# Point mutations in a minibinder against serine acetyltransferase

The target is serine acetyltransferase from Pseudomonadota.

Target sequence: MGATFLARLITDIAHSRTGIDIHPGAQIGGSFFIDHGTGVFIGETTVIGERVRLYQAVTLGARSLPSDAQGALIKGNRRHPISETDIVIYAGATVLGRVTIGRGSSIGGNVWLTHDVPPGSAIPQAHSRTTGRNE

Starting minibinder: QRFLKDYKSLKRVASEFVDAVLSGKIKNEDEAEKFFSRYLSSRKELEFLKSHFRTYLAILKSAARNR

The two are predicted to dock like this:
């Protein structure tokens, strides 16, 4: 129960106080900054490099969890994103699955991203459409 | 050592840590380690919590900035 449970309590209290939900299993590099962080979610197997900035309501999540024959979720797989170094992810962006955001990239606001992003990419902000989402 | 094995004591220590970071009393990993050493004597437990300090500080420093 000791230190493991204390870590979970700290993250639960921090989530309640801040609206920022970071699983304690996430691996986060130096110079990490969350600006206006309400609604940020960072899942258990996420890897974040150096000098990464996130804005509010950014999700670094899994697409889905596999189930066993009894329908229970199977956990522990590497299923969350990898952010390399020098990345900015703007407000409301959703990044799902074990995808890599290449170093030096910027991910525009409100995009839905489920594939790897080459280094140095600039993904533009999503815009409203009558037929679907921009990505 | 004030560290206890029941839920109320653990919740109190966790809340004290959060408050200390938000108020600026704890600013870095070394100060966080010092805080937990008052409640934990096990090197294994301190090393475990130390591996998560960056996460805790990232969450709480963002909130302090937004207050």

All structures here are predicted, and every judgment of binding is computed from them rather than measured.

## 1. R54Q

The R54Q mutant ranks worse than the starting design. Arg54, in the binder's third helix, hydrogen-bonds to the backbone of target Ile28 and lies against Gly29 and Gly30. Glutamine cannot be placed with confidence, so any explanation is tentative, but arginine's length and charge may suit this loop's backbone carbonyls.

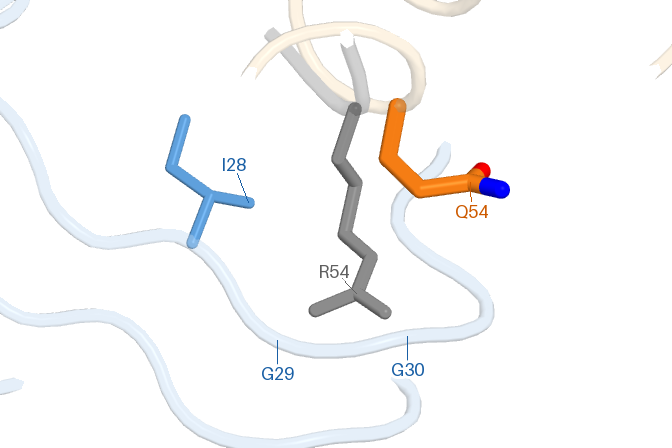
R54Q beside target Ile28, Gly29 and Gly30, with the old side chain gray, the new one orange and target residues blue. These views use one predicted model apiece and draw its polar contacts as dashes; the discussion ignores those that don't recur across predictions.

## 2. L49M

L49M is predicted to improve binding. Leu49, in the third helix, touches target Ala3 and Ala7; methionine keeps both and adds Leu6. Its longer, flexible chain probably covers this nonpolar helix face better, although binder Ile59 loses contact with target Ala14. This mutant becomes the running best.

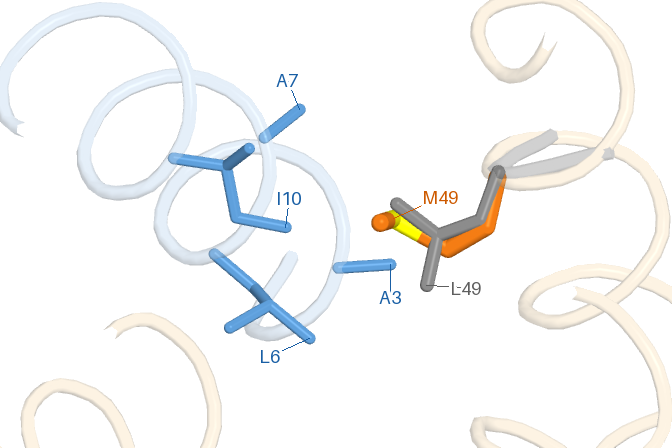
L49M with target Ala3, Leu6, Ala7 and Ile10.

## 3. I59L

Adding I59L is expected to hurt. Ile59, in the third helix, meets target Thr18, Ile20 and Ile22, whereas leucine misses Thr18. Binder Tyr56 also trades contact with target Ala7 for packing and a hydrogen bond with Thr11. The two isomers are similarly hydrophobic, which suggests that branching matters here.

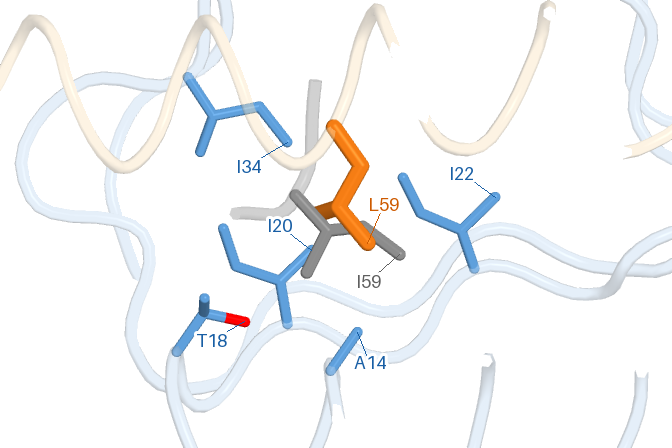
I59L with target Ala14, Thr18, Ile20, Ile22 and Ile34.

## 4. L10E

The L10E mutant ranks about level with the running best, which stays in place. Leu10, in the first helix, rests against target Phe5 and Leu6; glutamate keeps Phe5 and exchanges Leu6 for Met1. The position may be exposed enough for a charge to remain in water.

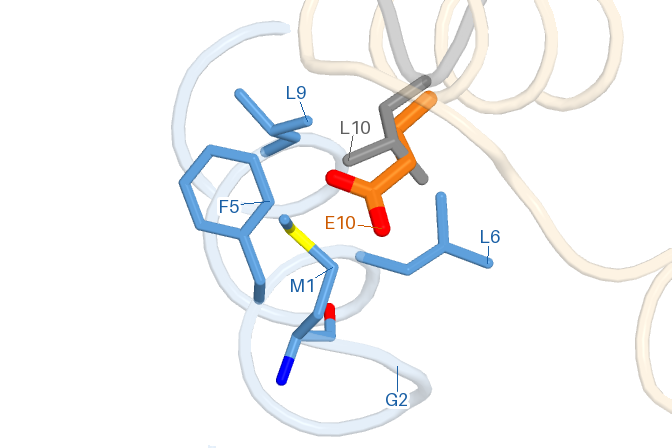
L10E with target Met1, Gly2, Phe5, Leu6 and Leu9.

## 5. F36Y

F36Y is expected to give a weaker binder. Either ring, projecting from the second helix, contacts target Leu6 and Ile10, so the contacts alone do not explain the result. Tyrosine's hydroxyl may be costly to accommodate in nonpolar surroundings.

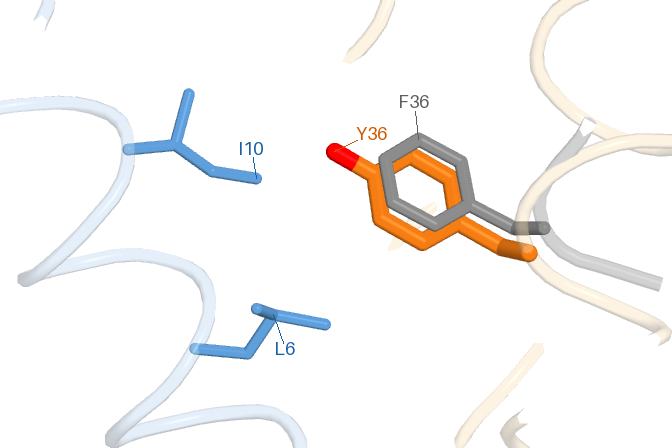
F36Y with target Leu6 and Ile10.

## 6. I59T

With I59T, the design ranks far worse. Threonine still touches target Thr18 and Ile20 but no longer reaches Ile22. It branches like isoleucine, yet is smaller and polar. Together with the leucine mutant, this suggests that the site needs isoleucine's shape as well as its hydrophobic bulk.

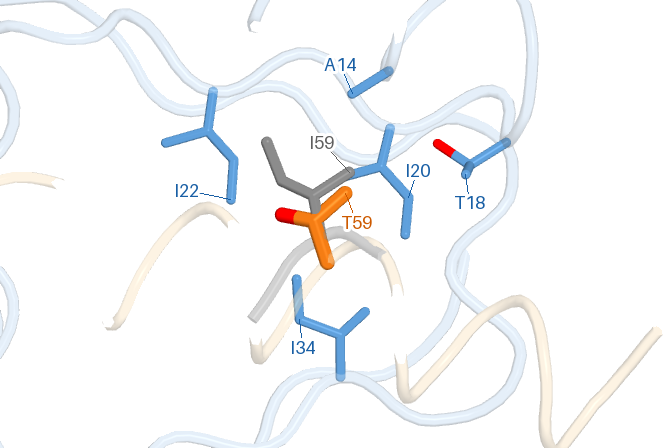
I59T with target Ala14, Thr18, Ile20, Ile22 and Ile34.

## 7. D19W

D19W is predicted to impair binding severely. Asp19, in the first helix, forms a salt bridge with target Arg17, which tryptophan only grazes. Binder Leu10 also loses target Leu6. A large, neutral ring is apparently a poor substitute for the complementary charge.

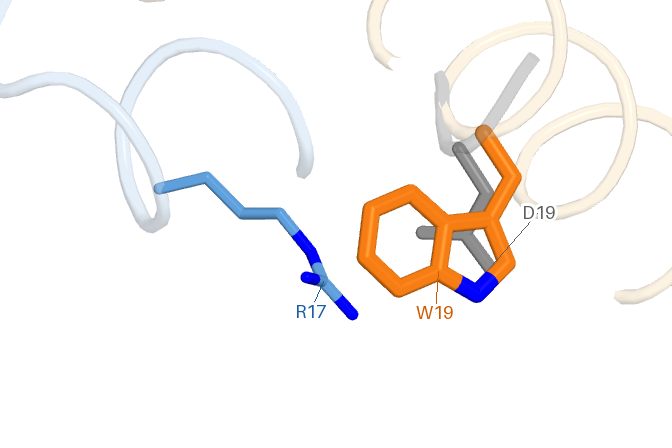
D19W with target Arg17.

## 8. L60F

The L60F mutant ranks worse. Phenylalanine, like leucine, reaches from the third helix to target Ala14. Elsewhere, binder Leu10 loses target Leu6, and binder Arg54 loses its hydrogen bond to the target's Ile28 backbone. The bulkier ring may shift how the binder sits.

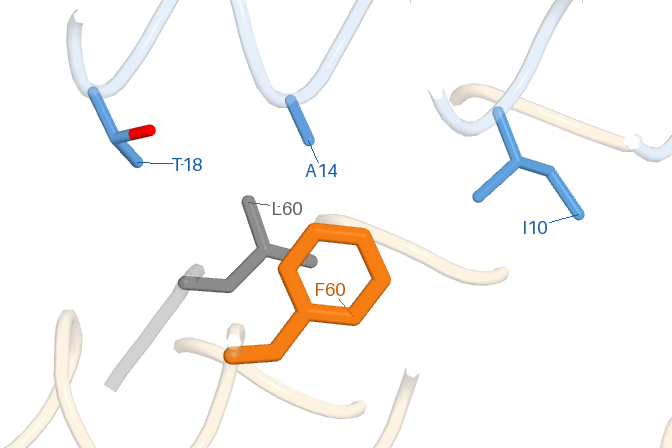
L60F with target Ile10, Ala14 and Thr18.

## 9. L10R

L10R is expected to make little difference and is not kept. Arginine retains leucine's contact with target Phe5 but gives up Leu6. Since either charge is tolerated, binder position 10 probably lies at a forgiving edge of the interface.

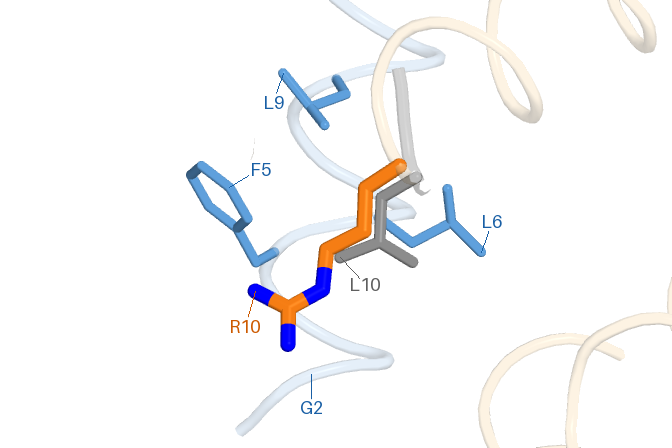
L10R with target Gly2, Phe5, Leu6 and Leu9.

## 10. F17V

The F17V mutant is expected to be a much weaker binder. Both side chains touch target Ile10 from the first helix, so no lost partner accounts for the drop. Valine may bury less surface or leave a gap among the binder's own helices.

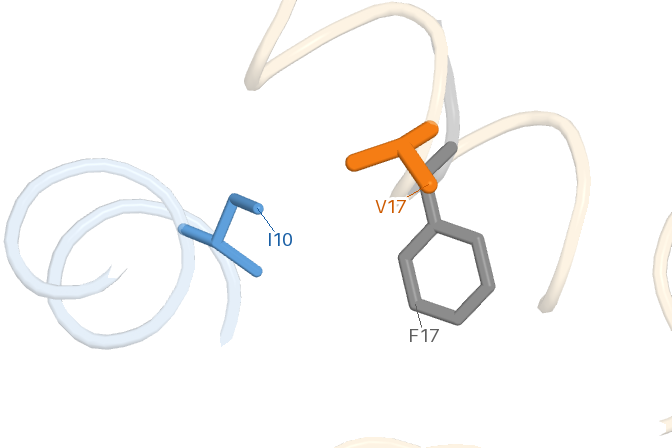
F17V with target Ile10.

## 11. E45Q

E45Q ranks worse than the running best. Glu45, in the third helix, lies against target Ala3, and so does glutamine. The mutation removes a charge while preserving size, but the contacts offer no reason for the decline.

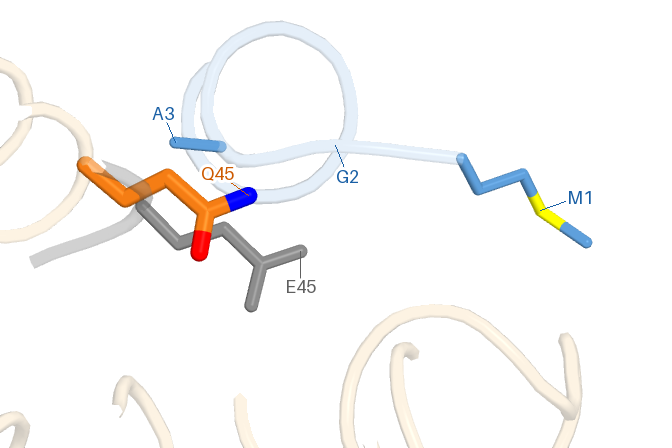
E45Q with target Met1, Gly2 and Ala3.

## 12. A14P

A14P is expected to hurt badly. Binder Ala14, in the first helix, nestles against target Leu9 and Ile10, and proline adds Leu6. However, binder Tyr7 loses target Phe5, binder Leu10 loses target Leu6, and binder Arg54 loses its bond to the target's Ile28 backbone. Proline lacks the amide hydrogen needed within a helix, so distortion probably outweighs the extra contact.

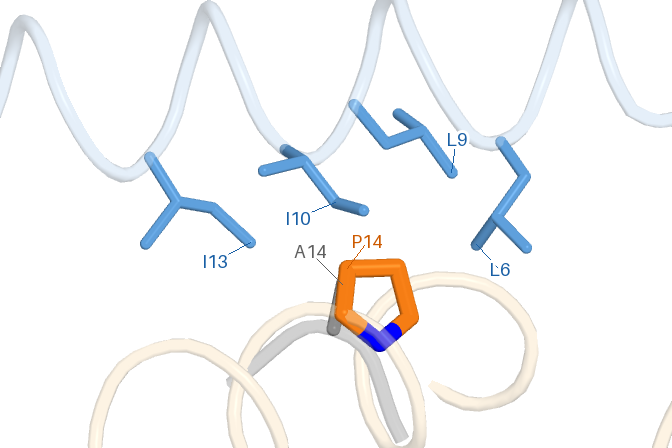
A14P with target Leu6, Leu9, Ile10 and Ile13.

## 13. A58I

A58I is predicted to improve binding greatly. Ala58, in the third helix, touches only target Phe32; isoleucine also reaches Ile28, probably filling hydrophobic space that alanine leaves empty. Its neighbors gain too: binder Arg54 and Tyr56 hydrogen-bond to the backbones of target Gly29 and Ala7, respectively, and binder Thr55 meets target Pro24. L49M/A58I becomes the running best.

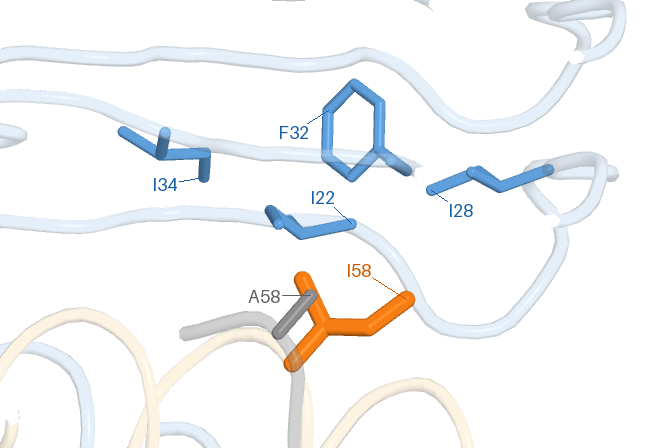
A58I with target Ile22, Ile28, Phe32 and Ile34.

## 14. L60V

Adding L60V makes the design rank far worse. Valine scarcely reaches target Ala14, which leucine contacts. Binder Ile59 loses target Thr18 and Ile20, and binder Tyr56 loses its bond to target Ala7. New hydrogen bonds from binder His52 and Thr55 to the backbones of target Pro24 and Ala26 do not make up the difference. With phenylalanine also ranking worse, leucine's intermediate size seems the best fit.

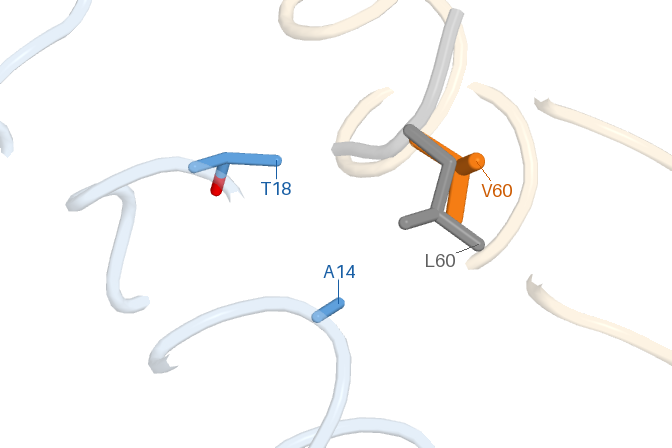
L60V with target Ala14 and Thr18.

## 15. E45N

The E45N mutant ranks about the same, leaving the running best unchanged. Asparagine keeps glutamate's contact with target Ala3. Because it is also neutral, loss of charge alone cannot explain the earlier glutamine result.

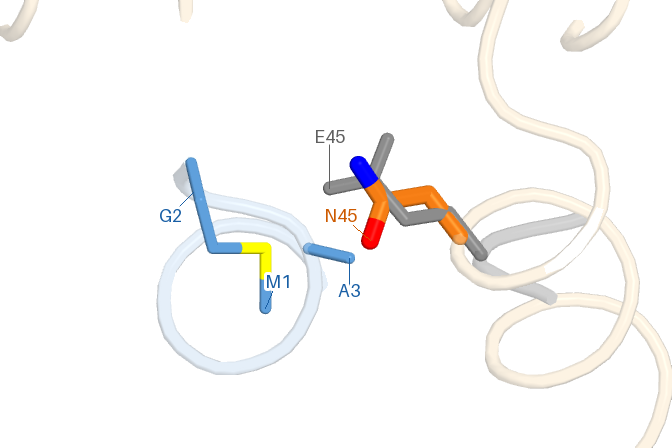
E45N with target Met1, Gly2 and Ala3.

## 16. Y56F

Y56F is predicted to impair binding sharply. Tyr56, in the third helix, lies against target Ile10 and hydrogen-bonds to the Ala7 backbone. Phenylalanine touches both residues but cannot make that bond, which is the likely cause. Unlike at binder position 36, a hydroxyl here has a polar partner.

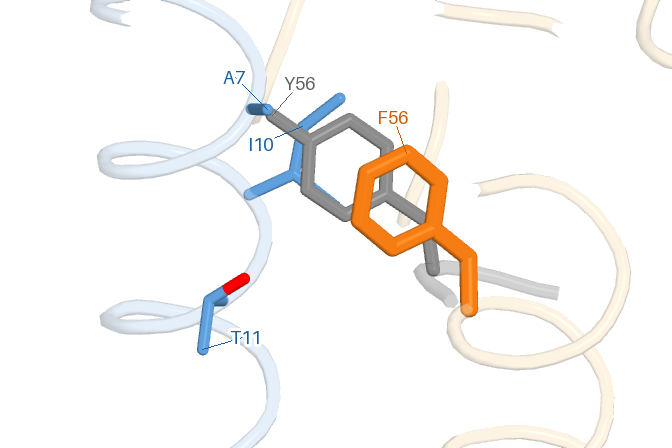
Y56F with target Ala7, Ile10 and Thr11.

## 17. R54A

R54A is expected to hurt. Arg54 hydrogen-bonds to the backbones of target Ile28 and Gly29, while alanine makes no lasting contact with the target. As with glutamine, the result suggests that this loop favors a long hydrogen-bond donor.

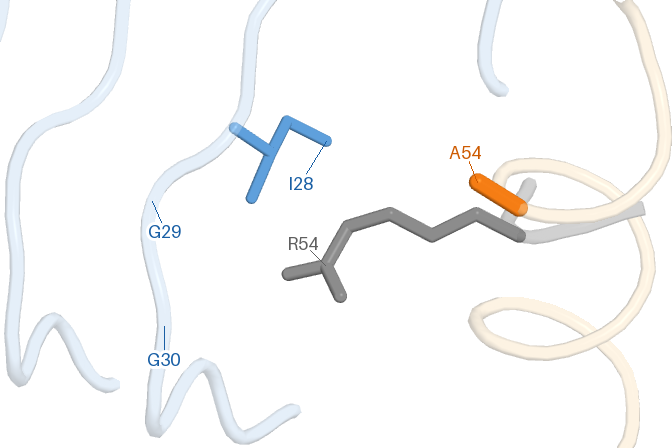
R54A with target Ile28, Gly29 and Gly30.

## What the target wants from a binder

The best design overall is L49M/A58I, which ranks far better than the start and has a confidently predicted interface.

Final sequence: QRFLKDYKSLKRVASEFVDAVLSGKIKNEDEAEKFFSRYLSSRKELEFMKSHFRTYLIILKSAARNR

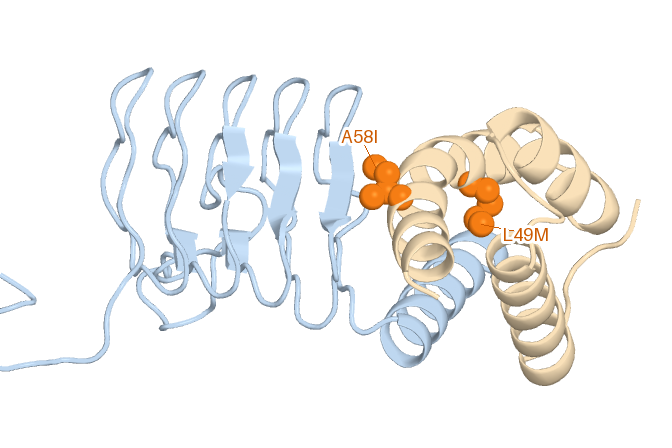
The final complex, with the target pale blue, the binder pale orange and the side chains at L49M and A58I as orange spheres.

The predictions favor closely fitted hydrophobic side chains, especially along the binder's third helix. Met49 covers target Ala3, Leu6 and Ala7. Ile58 reaches target Ile28 and Phe32, Ile59 fits against target Thr18, Ile20 and Ile22, and Leu60 meets target Ala14. From the other helices, Phe17 and Phe36 are preferred against target Ile10.

They also favor polar groups with specific partners: binder Asp19 with target Arg17, binder Arg54 with the backbone of target Ile28 and Gly29, and binder Tyr56 with that of target Ala7. Binder position 10 accepts either charge, while position 45 tolerates asparagine but fares worse with glutamine.

The changes predicted to impair binding, and so best avoided, are removing those polar pairings, shrinking the side chains at binder positions 17, 59 or 60, reshaping 59, enlarging 60, adding a hydroxyl at 36 and placing proline within the first helix.